# Substitutions in a minibinder against a YlxR domain protein

The target was a YlxR domain-containing protein from Brockia lithotrophica. Its site combined a helix face, a neighbouring strand and loops carrying arginines. The binder was a helical miniprotein of 64 residues. All structures and outcomes here were computed, not measured: they came from predicted complexes, assessed at the interface.

Target sequence: MKHVPMRTCIGCGEERPKASLVRLVRTPEGDIAVDPTGRRPGRGAYLCPSRECFQRARKRRAFSRAFRMEVSEETLVKLEAEWEAYLRAREAEATSDPSGKIYAADAARGSAERGERSAPVGEET

Starting binder: PPLSDAELAALLRSSLRRALRDGDERALRRAERAYERLRSSKNMAEYAEVVFSYEIRIERARAQ

The predicted pose of the binder on its target:
Amino acid sequence: MKHVPMRTCIGCGEERPKASLVRLVRTPEGDIAVDPTGRRPGRGAYLCPSRECFQRARKRRAFSRAFRMEVSEETLVKLEAEWEAYLRAREAEATSDPSGKIYAADAARGSAERGERSAPVGEET
Amino acid sequence: PPLSDAELAALLRSSLRRALRDGDERALRRAERAYERLRSSKNMAEYAEVVFSYEIRIERARAQ
Repeated sequence: MKHVPMRTCIGCGEERPKASLVRLVRTPEGDIAVDPTGRRPGRGAYLCPSRECFQRARKRRAFSRAFRMEVSEETLVKLEAEWEAYLRAREAEATSDPSGKIYAADAARGSAERGERSAPVGEET
Repeated sequence: PPLSDAELAALLRSSLRRALRDGDERALRRAERAYERLRSSKNMAEYAEVVFSYEIRIERARAQ
């Protein structure tokens, strides 16, 4: 099926399947949070699940542009800690699926489309 | 007395494992309730790894 939603990573700038990226969200309180479900309300942006792309986004000040806010060093430190925890969880889940059928079926069939909204680069509505 | 964040994290981890292993709907509801309380906690960052494990598994299940 060729109806794969695509988003652009704010770190490396490459367009990728939305399912291969991790959503970050600006909360109503003005913070930035990691949103693995993609269901938290707020302005979203997408990042490859890697430390490299996080550091590229940081160096490019991509968080400030994507979320239309000034991003303090305190916020970046907090977000980086959260990102590292997410990467650890992602690694653990990749090695601990006892059925194997859930992610293997997804790989064989492609992702089932959820939230099929096609948002342009750096935008979400 | 309410559960501490550490107790919620332990409950989330054990309930999620049981729900996935056994298809136990009660365990899944316990996991969801613990997750929601922990996700909104001021100390969520300390337990972010188990919170994200839950979210990853739930999103993976929805992708089916």

Each variant was made from the best design so far, called the reference, and compared with it.

## The middle of the binder's third helix

The first variant combined S53D and R57W. Binder S53 hydrogen-bonded to target E93, while binder R57 formed a salt bridge with E93 and a hydrogen bond to target S96. Of the two designs, the reference was predicted to be the far better binder. The variant could not be placed reliably on the target. Adding a negative charge near E93 while removing a positive one was plausibly unfavourable, though the effects were not separated.

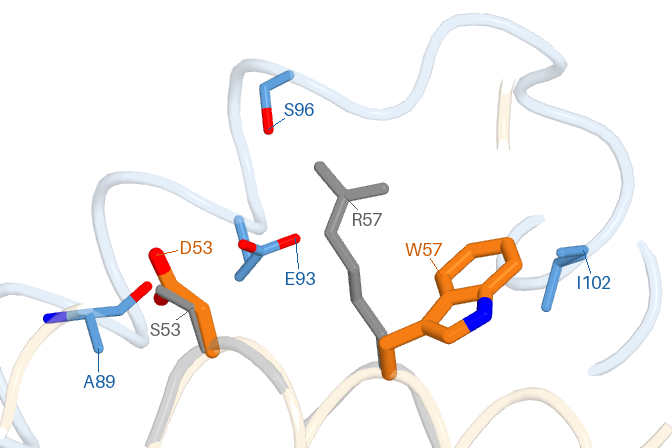
S53D and R57W overlaid on the reference pose near target E93 and S96, with old side chains gray, new ones orange and target residues blue. Each close-up shows one of several predicted models, with close polar atoms joined by dashes; the text follows the consensus of the predictions, so the two can differ.

F52L changed an aromatic residue that lay against target V34, P36, E82, A85 and Y86. The prediction placed it below the reference. The pose shifted, and leucine kept these neighbours except E82. A smaller, branched side chain probably filled the space between strand and helix less well.

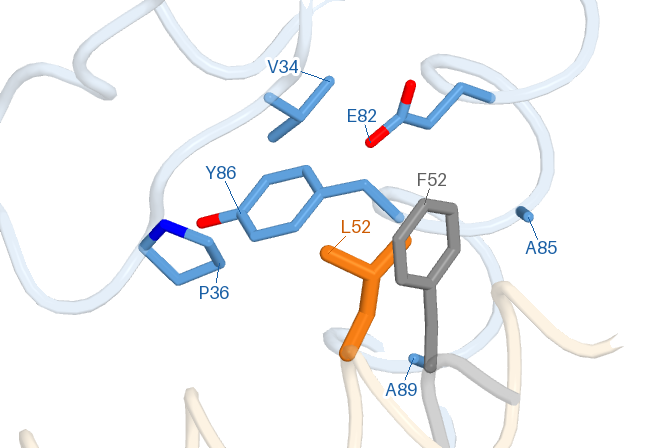
F52L among target V34, P36, E82, A85 and Y86.

F52M put a flexible side chain into the same largely nonpolar patch. This variant showed reduced predicted binding. In a shifted pose, methionine reached E82 but lost A85. Together with leucine, it suggested that hydrophobicity alone was insufficient and that the broad, flat ring mattered.

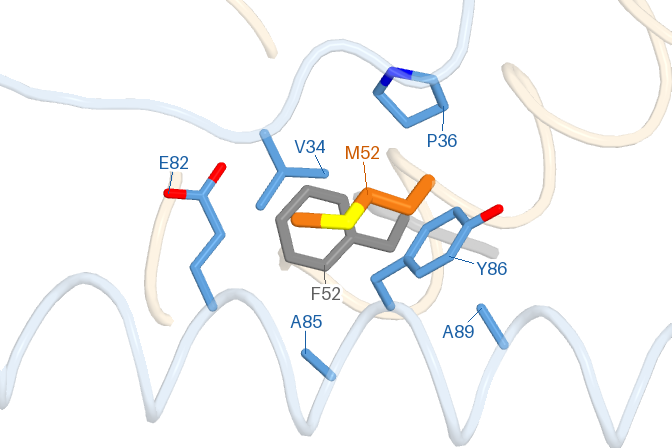
F52M among target V34, P36, E82, A85 and Y86.

## The binder's C-terminal end

A63D added a charge at a position with no consistent target contact. The model suggested that it left affinity about where it was, and the reference stayed. Although the pose moved, aspartate found no partner either, probably because this position lay outside the interface.

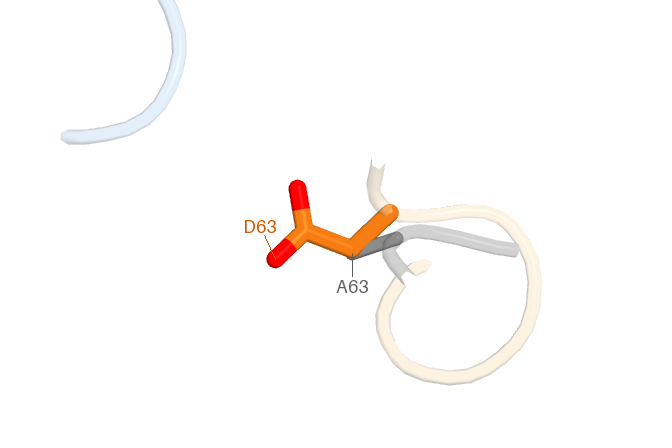
A63D with the earlier binder overlaid on the new pose and no target residue near enough to draw.

R60Y replaced an arginine that only grazed target E93 and A94. In predicted binding, it was probably indistinguishable from the reference, and it was not kept. With the pose shifted, tyrosine rested on target K101 and I102, and binder R57 also reached I102. These extra contacts on the target's tail brought no evident gain.

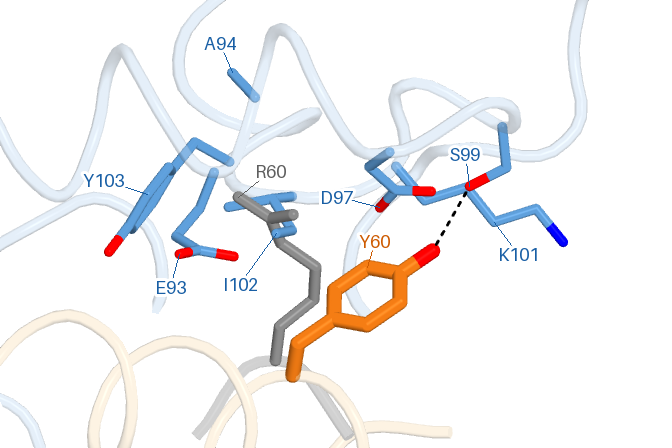
R60Y near target E93, A94, K101 and I102.

R60Q and R62Q together removed the same arginine and another that lay against the like-charged target R39. The variant was predicted to bind less tightly than the reference. Binder Q62 hydrogen-bonded to target R39, but Q60 had no stable contact, and the shifted pose separated binder E59 from target T37. Relieving an apparent charge repulsion was not enough, and neither substitution could be blamed alone.

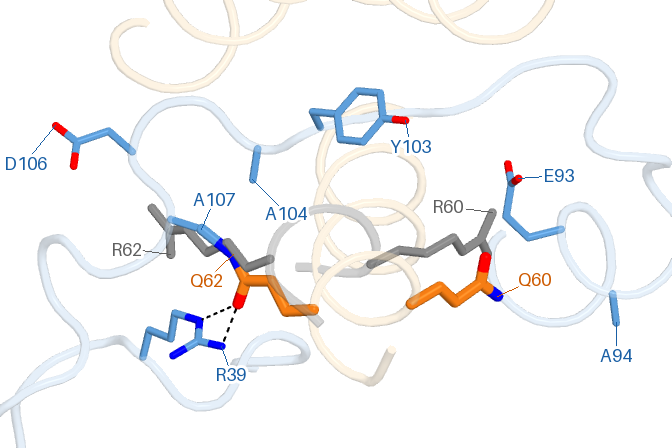
R60Q and R62Q near target R39, E93 and A94.

## The face against the target's helix and loop

I56L changed the branching of a residue packed against target Y86, A89, R90 and E93. The reference was the better predicted binder of the pair. Leucine lost E93 as the pose shifted, while binder L20 picked up target I102. Isoleucine, which branches closer to the backbone, probably fitted this helix surface more closely.

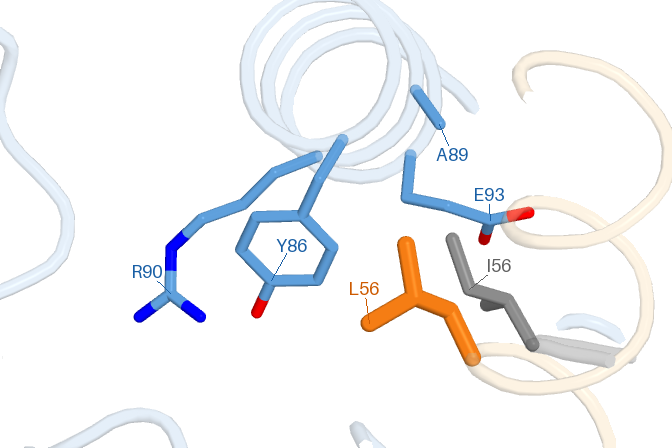
I56L against target Y86, A89, R90 and E93.

A48T and E55Q came next. Binder A48 brushed target A85, and binder E55 rested on target P36 and T37. The calculation put the variant far below the reference, and no dependable pose emerged. Threonine might have crowded the interface, or the lost negative charge might have mattered near the target's arginines; the contacts did not settle it.

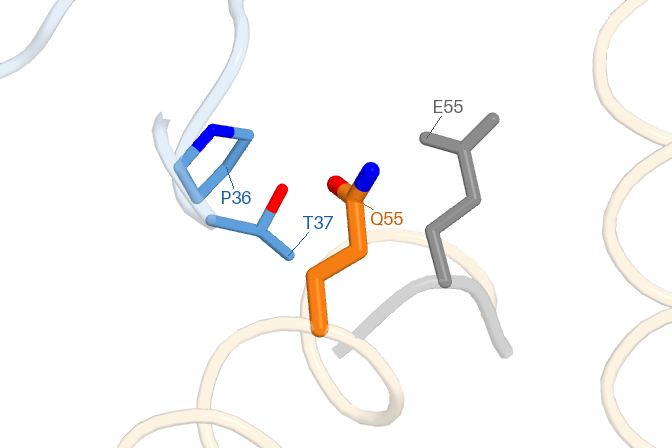
E55Q beside target P36 and T37.

F52H and R62K altered the ring lying on target V34, P36 and Y86, and the arginine beside target R39. The variant showed greatly reduced predicted binding, with no trustworthy pose. Lysine preserved the charge, so the smaller, more polar histidine was the likelier cause, consistent with the other substitutions at 52, though it was not tested alone.

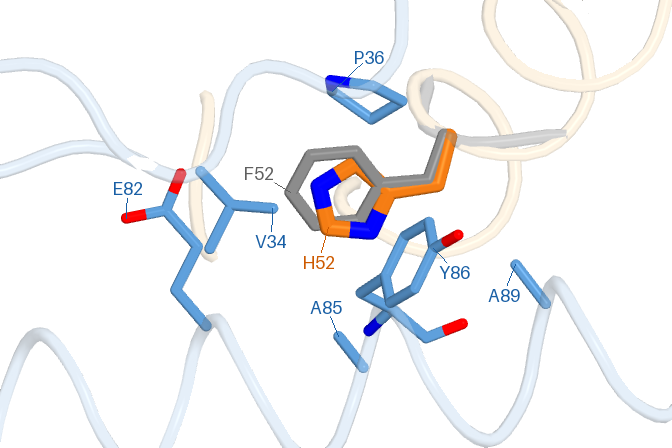
F52H overlaid on the reference pose among target V34, P36, A85 and Y86.

## The first half of the third helix and its neighbours

M44F replaced a methionine that made only glancing contact with target E82. The model suggested higher affinity than before, and this variant became the reference. The pose shifted and phenylalanine packed against E82. A rigid ring probably covered the nonpolar stem of that glutamate better than the flexible methionine had.

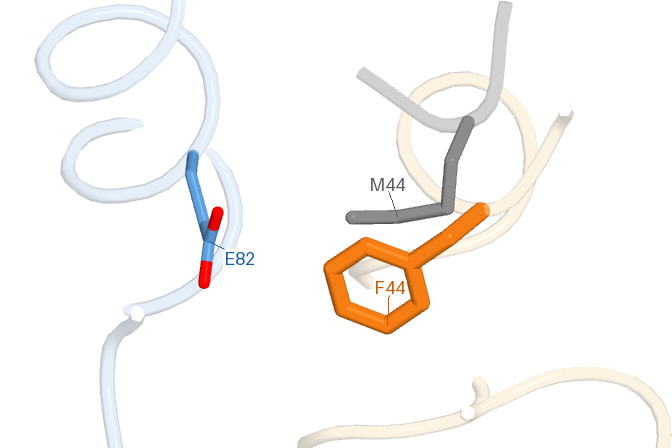
M44F beside target E82.

S53G removed a side chain that, in the new reference, only skimmed target A89 and E93. Predicted binding was probably no different, so the substitution was not kept. The pose moved, but glycine had the same marginal contacts, suggesting that the serine hydroxyl contributed little in this design.

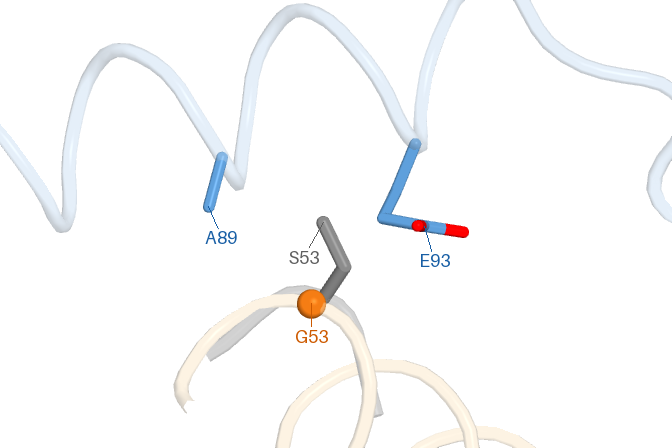
S53G near target A89 and E93.

E49D shortened a glutamate that packed on target R88 and A89 and formed a salt bridge with R88. The variant was expected to bind less tightly than the reference. Aspartate merely brushed target A85 and A89, and in the shifted pose binder R60 lost a hydrogen bond to the backbone of target E93. The charge was unchanged, so the likely problem was reach.

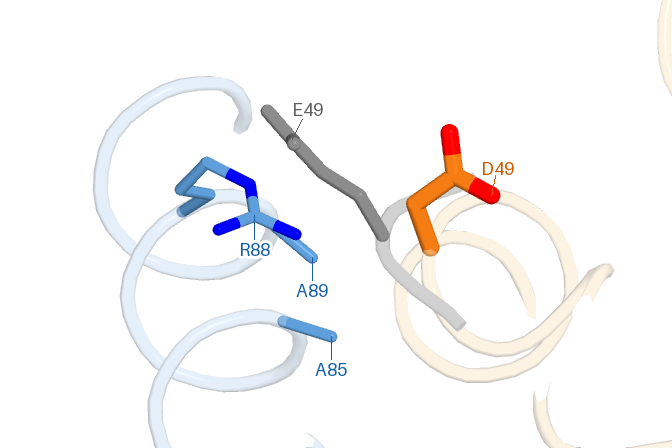
E49D near target A85, R88 and A89.

## The second and third helices together

A34T was combined with S53G. Binder A34, in the second helix, had no lasting target contact, and S53 lay lightly against target A89 and E93. This time the variant was by far the better predicted binder, and it became the reference, carrying F44, T34 and G53.

Neither new residue gained a contact, but the pose shifted and the second helix engaged more fully. Binder E32 and E36 formed salt bridges with target R39 and R40 respectively, and binder Y35 hydrogen-bonded to target E82. In exchange, binder R39 left the backbone of target V34, binder F52 left target A85, and binder E55 left target P36. Since S53G alone had been neutral, T34 apparently contributed, perhaps together with glycine, by changing how the helices sat.

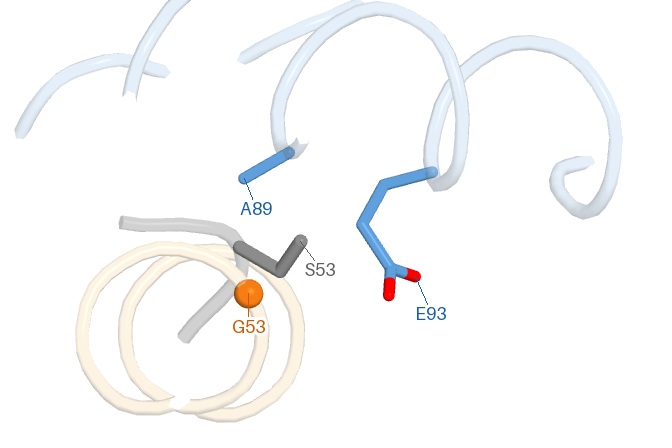
S53G, from the variant also carrying A34T, near target A89 and E93.

R39I and A63M followed. Binder R39 now formed salt bridges with target D31 and E82, hydrogen-bonded to the backbone of target I32, and packed on target A33 and K78. Its own backbone also bonded to K78, although that lysine and target R40 were nearby like charges. Binder A63 still had no regular contact. The prediction placed the variant far below the reference. The binder adopted a different pose, with neither new residue in steady contact. Loss of the arginine's network was the likelier cause, although the substitutions were not separated.

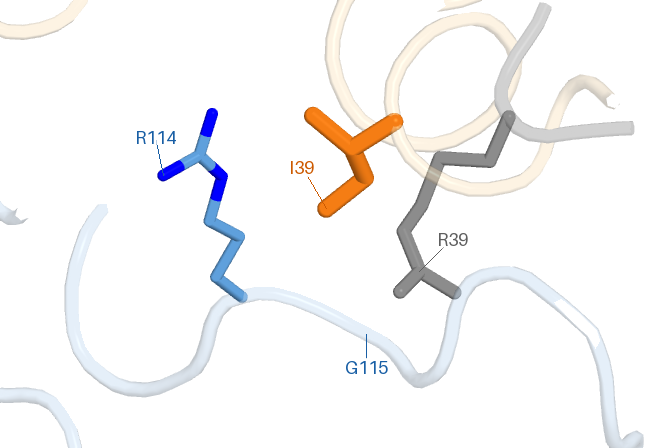
R39I with the earlier binder overlaid on the new pose, near target R114 and G115.

I56S and E59H replaced an isoleucine packed on target A89, R90 and E93 and a glutamate now paired with target R39. The variant showed much weaker predicted binding. Serine touched target E93 and Y103, while histidine had no stable partner. As the pose shifted, binder A48 met target E82, but binder R39 lost its bonds to target D31, I32 and K78. Both the lost nonpolar packing and the lost salt bridge could have contributed.

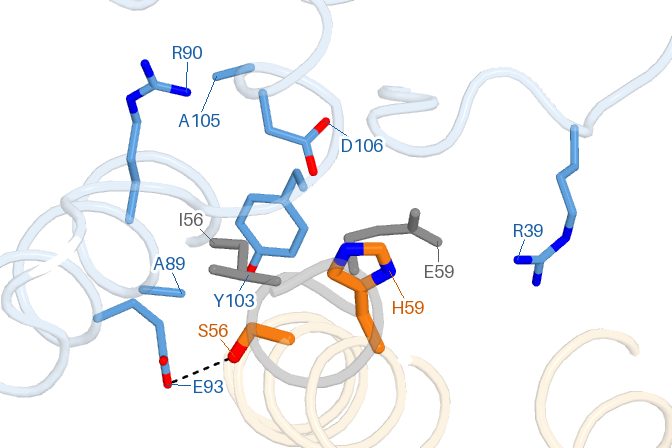
I56S and E59H near target R39, A89, R90, E93 and Y103.

F44M and G53S restored the starting residues, leaving only T34 changed. Binder F44 had packed on target K78, A81 and E82, while G53 lay just within reach of target A89 and E93. The model suggested far lower affinity than the reference had. Methionine only grazed E82, and serine hydrogen-bonded to E93 again. Binder F52, E55 and I56 regained their original contacts, but the bonds made by binder E32, Y35 and E36 disappeared. Thus T34 alone did not sustain the newer arrangement, which seemed to need F44, G53 or both.

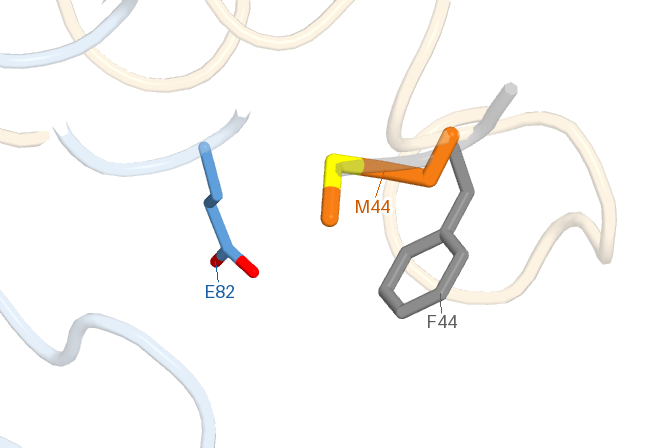
F44M with the earlier binder overlaid on the new pose, beside target E82.

R39K and R60I changed the arginine bridging target D31 and E82, and another that now formed salt bridges with target E93 and D97 and bonded to the E93 backbone. The variant was probably far looser than the reference, according to the prediction. In a different pose, lysine was left near the like-charged target R40, and isoleucine only brushed target I102. Positive charge alone apparently could not replace arginine's branched hydrogen-bonding group at 39, although the lost salt bridges at 60 could also explain the decline.

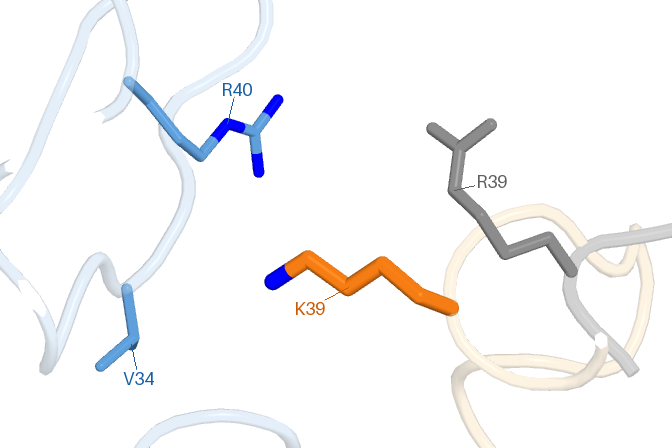
R39K with the earlier binder overlaid on the new pose, near target V34 and R40.

## What this target wants from a binder

The best design carried A34T, M44F and S53G. It was predicted to bind far better than the starting design, with a confidently modelled interface.

Final binder: PPLSDAELAALLRSSLRRALRDGDERALRRAERTYERLRSSKNFAEYAEVVFGYEIRIERARAQ

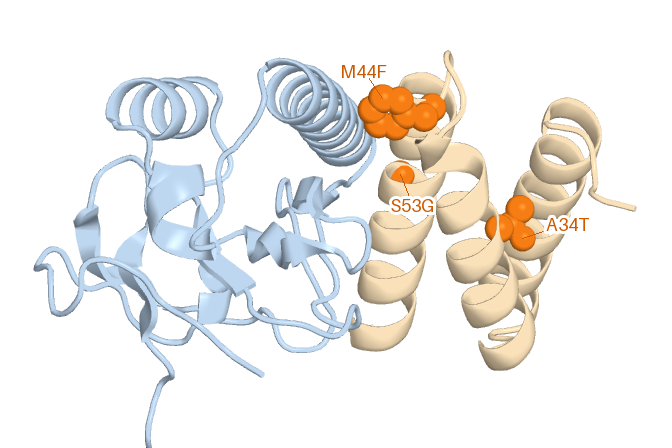
The final complex, with the target pale blue, the binder pale orange and side chains that differ from the start as orange spheres.

The predictions favoured well-fitted nonpolar side chains along the binder's third helix: phenylalanine at 44 over target K78, A81 and E82, phenylalanine at 52 against target V34, P36 and Y86, and isoleucine at 56 on target A89, R90 and E93. Threonine at 34 and glycine at 53 were favoured together, alongside F44, apparently through their effect on the pose.

Around this core, the favoured design matched the target's charges. Binder glutamates at 32 and 59 met target R39, the one at 36 met R40, and the one at 49 reached R88. Binder R39 engaged target D31 and E82, binder Y35 bonded to E82, and binder R57 and R60 paired with E93, with R60 also reaching D97. Of these polar roles, only that of E49 was tested by a single substitution in the pose where it applied.

The predictions argued against aliphatic replacements at 52, leucine at 56 and a shorter acid at 49. With less certainty, they also disfavoured losing the arginine at 39 or adding an acid near target E93. Even conservative substitutions carried a predicted cost where shape or reach mattered.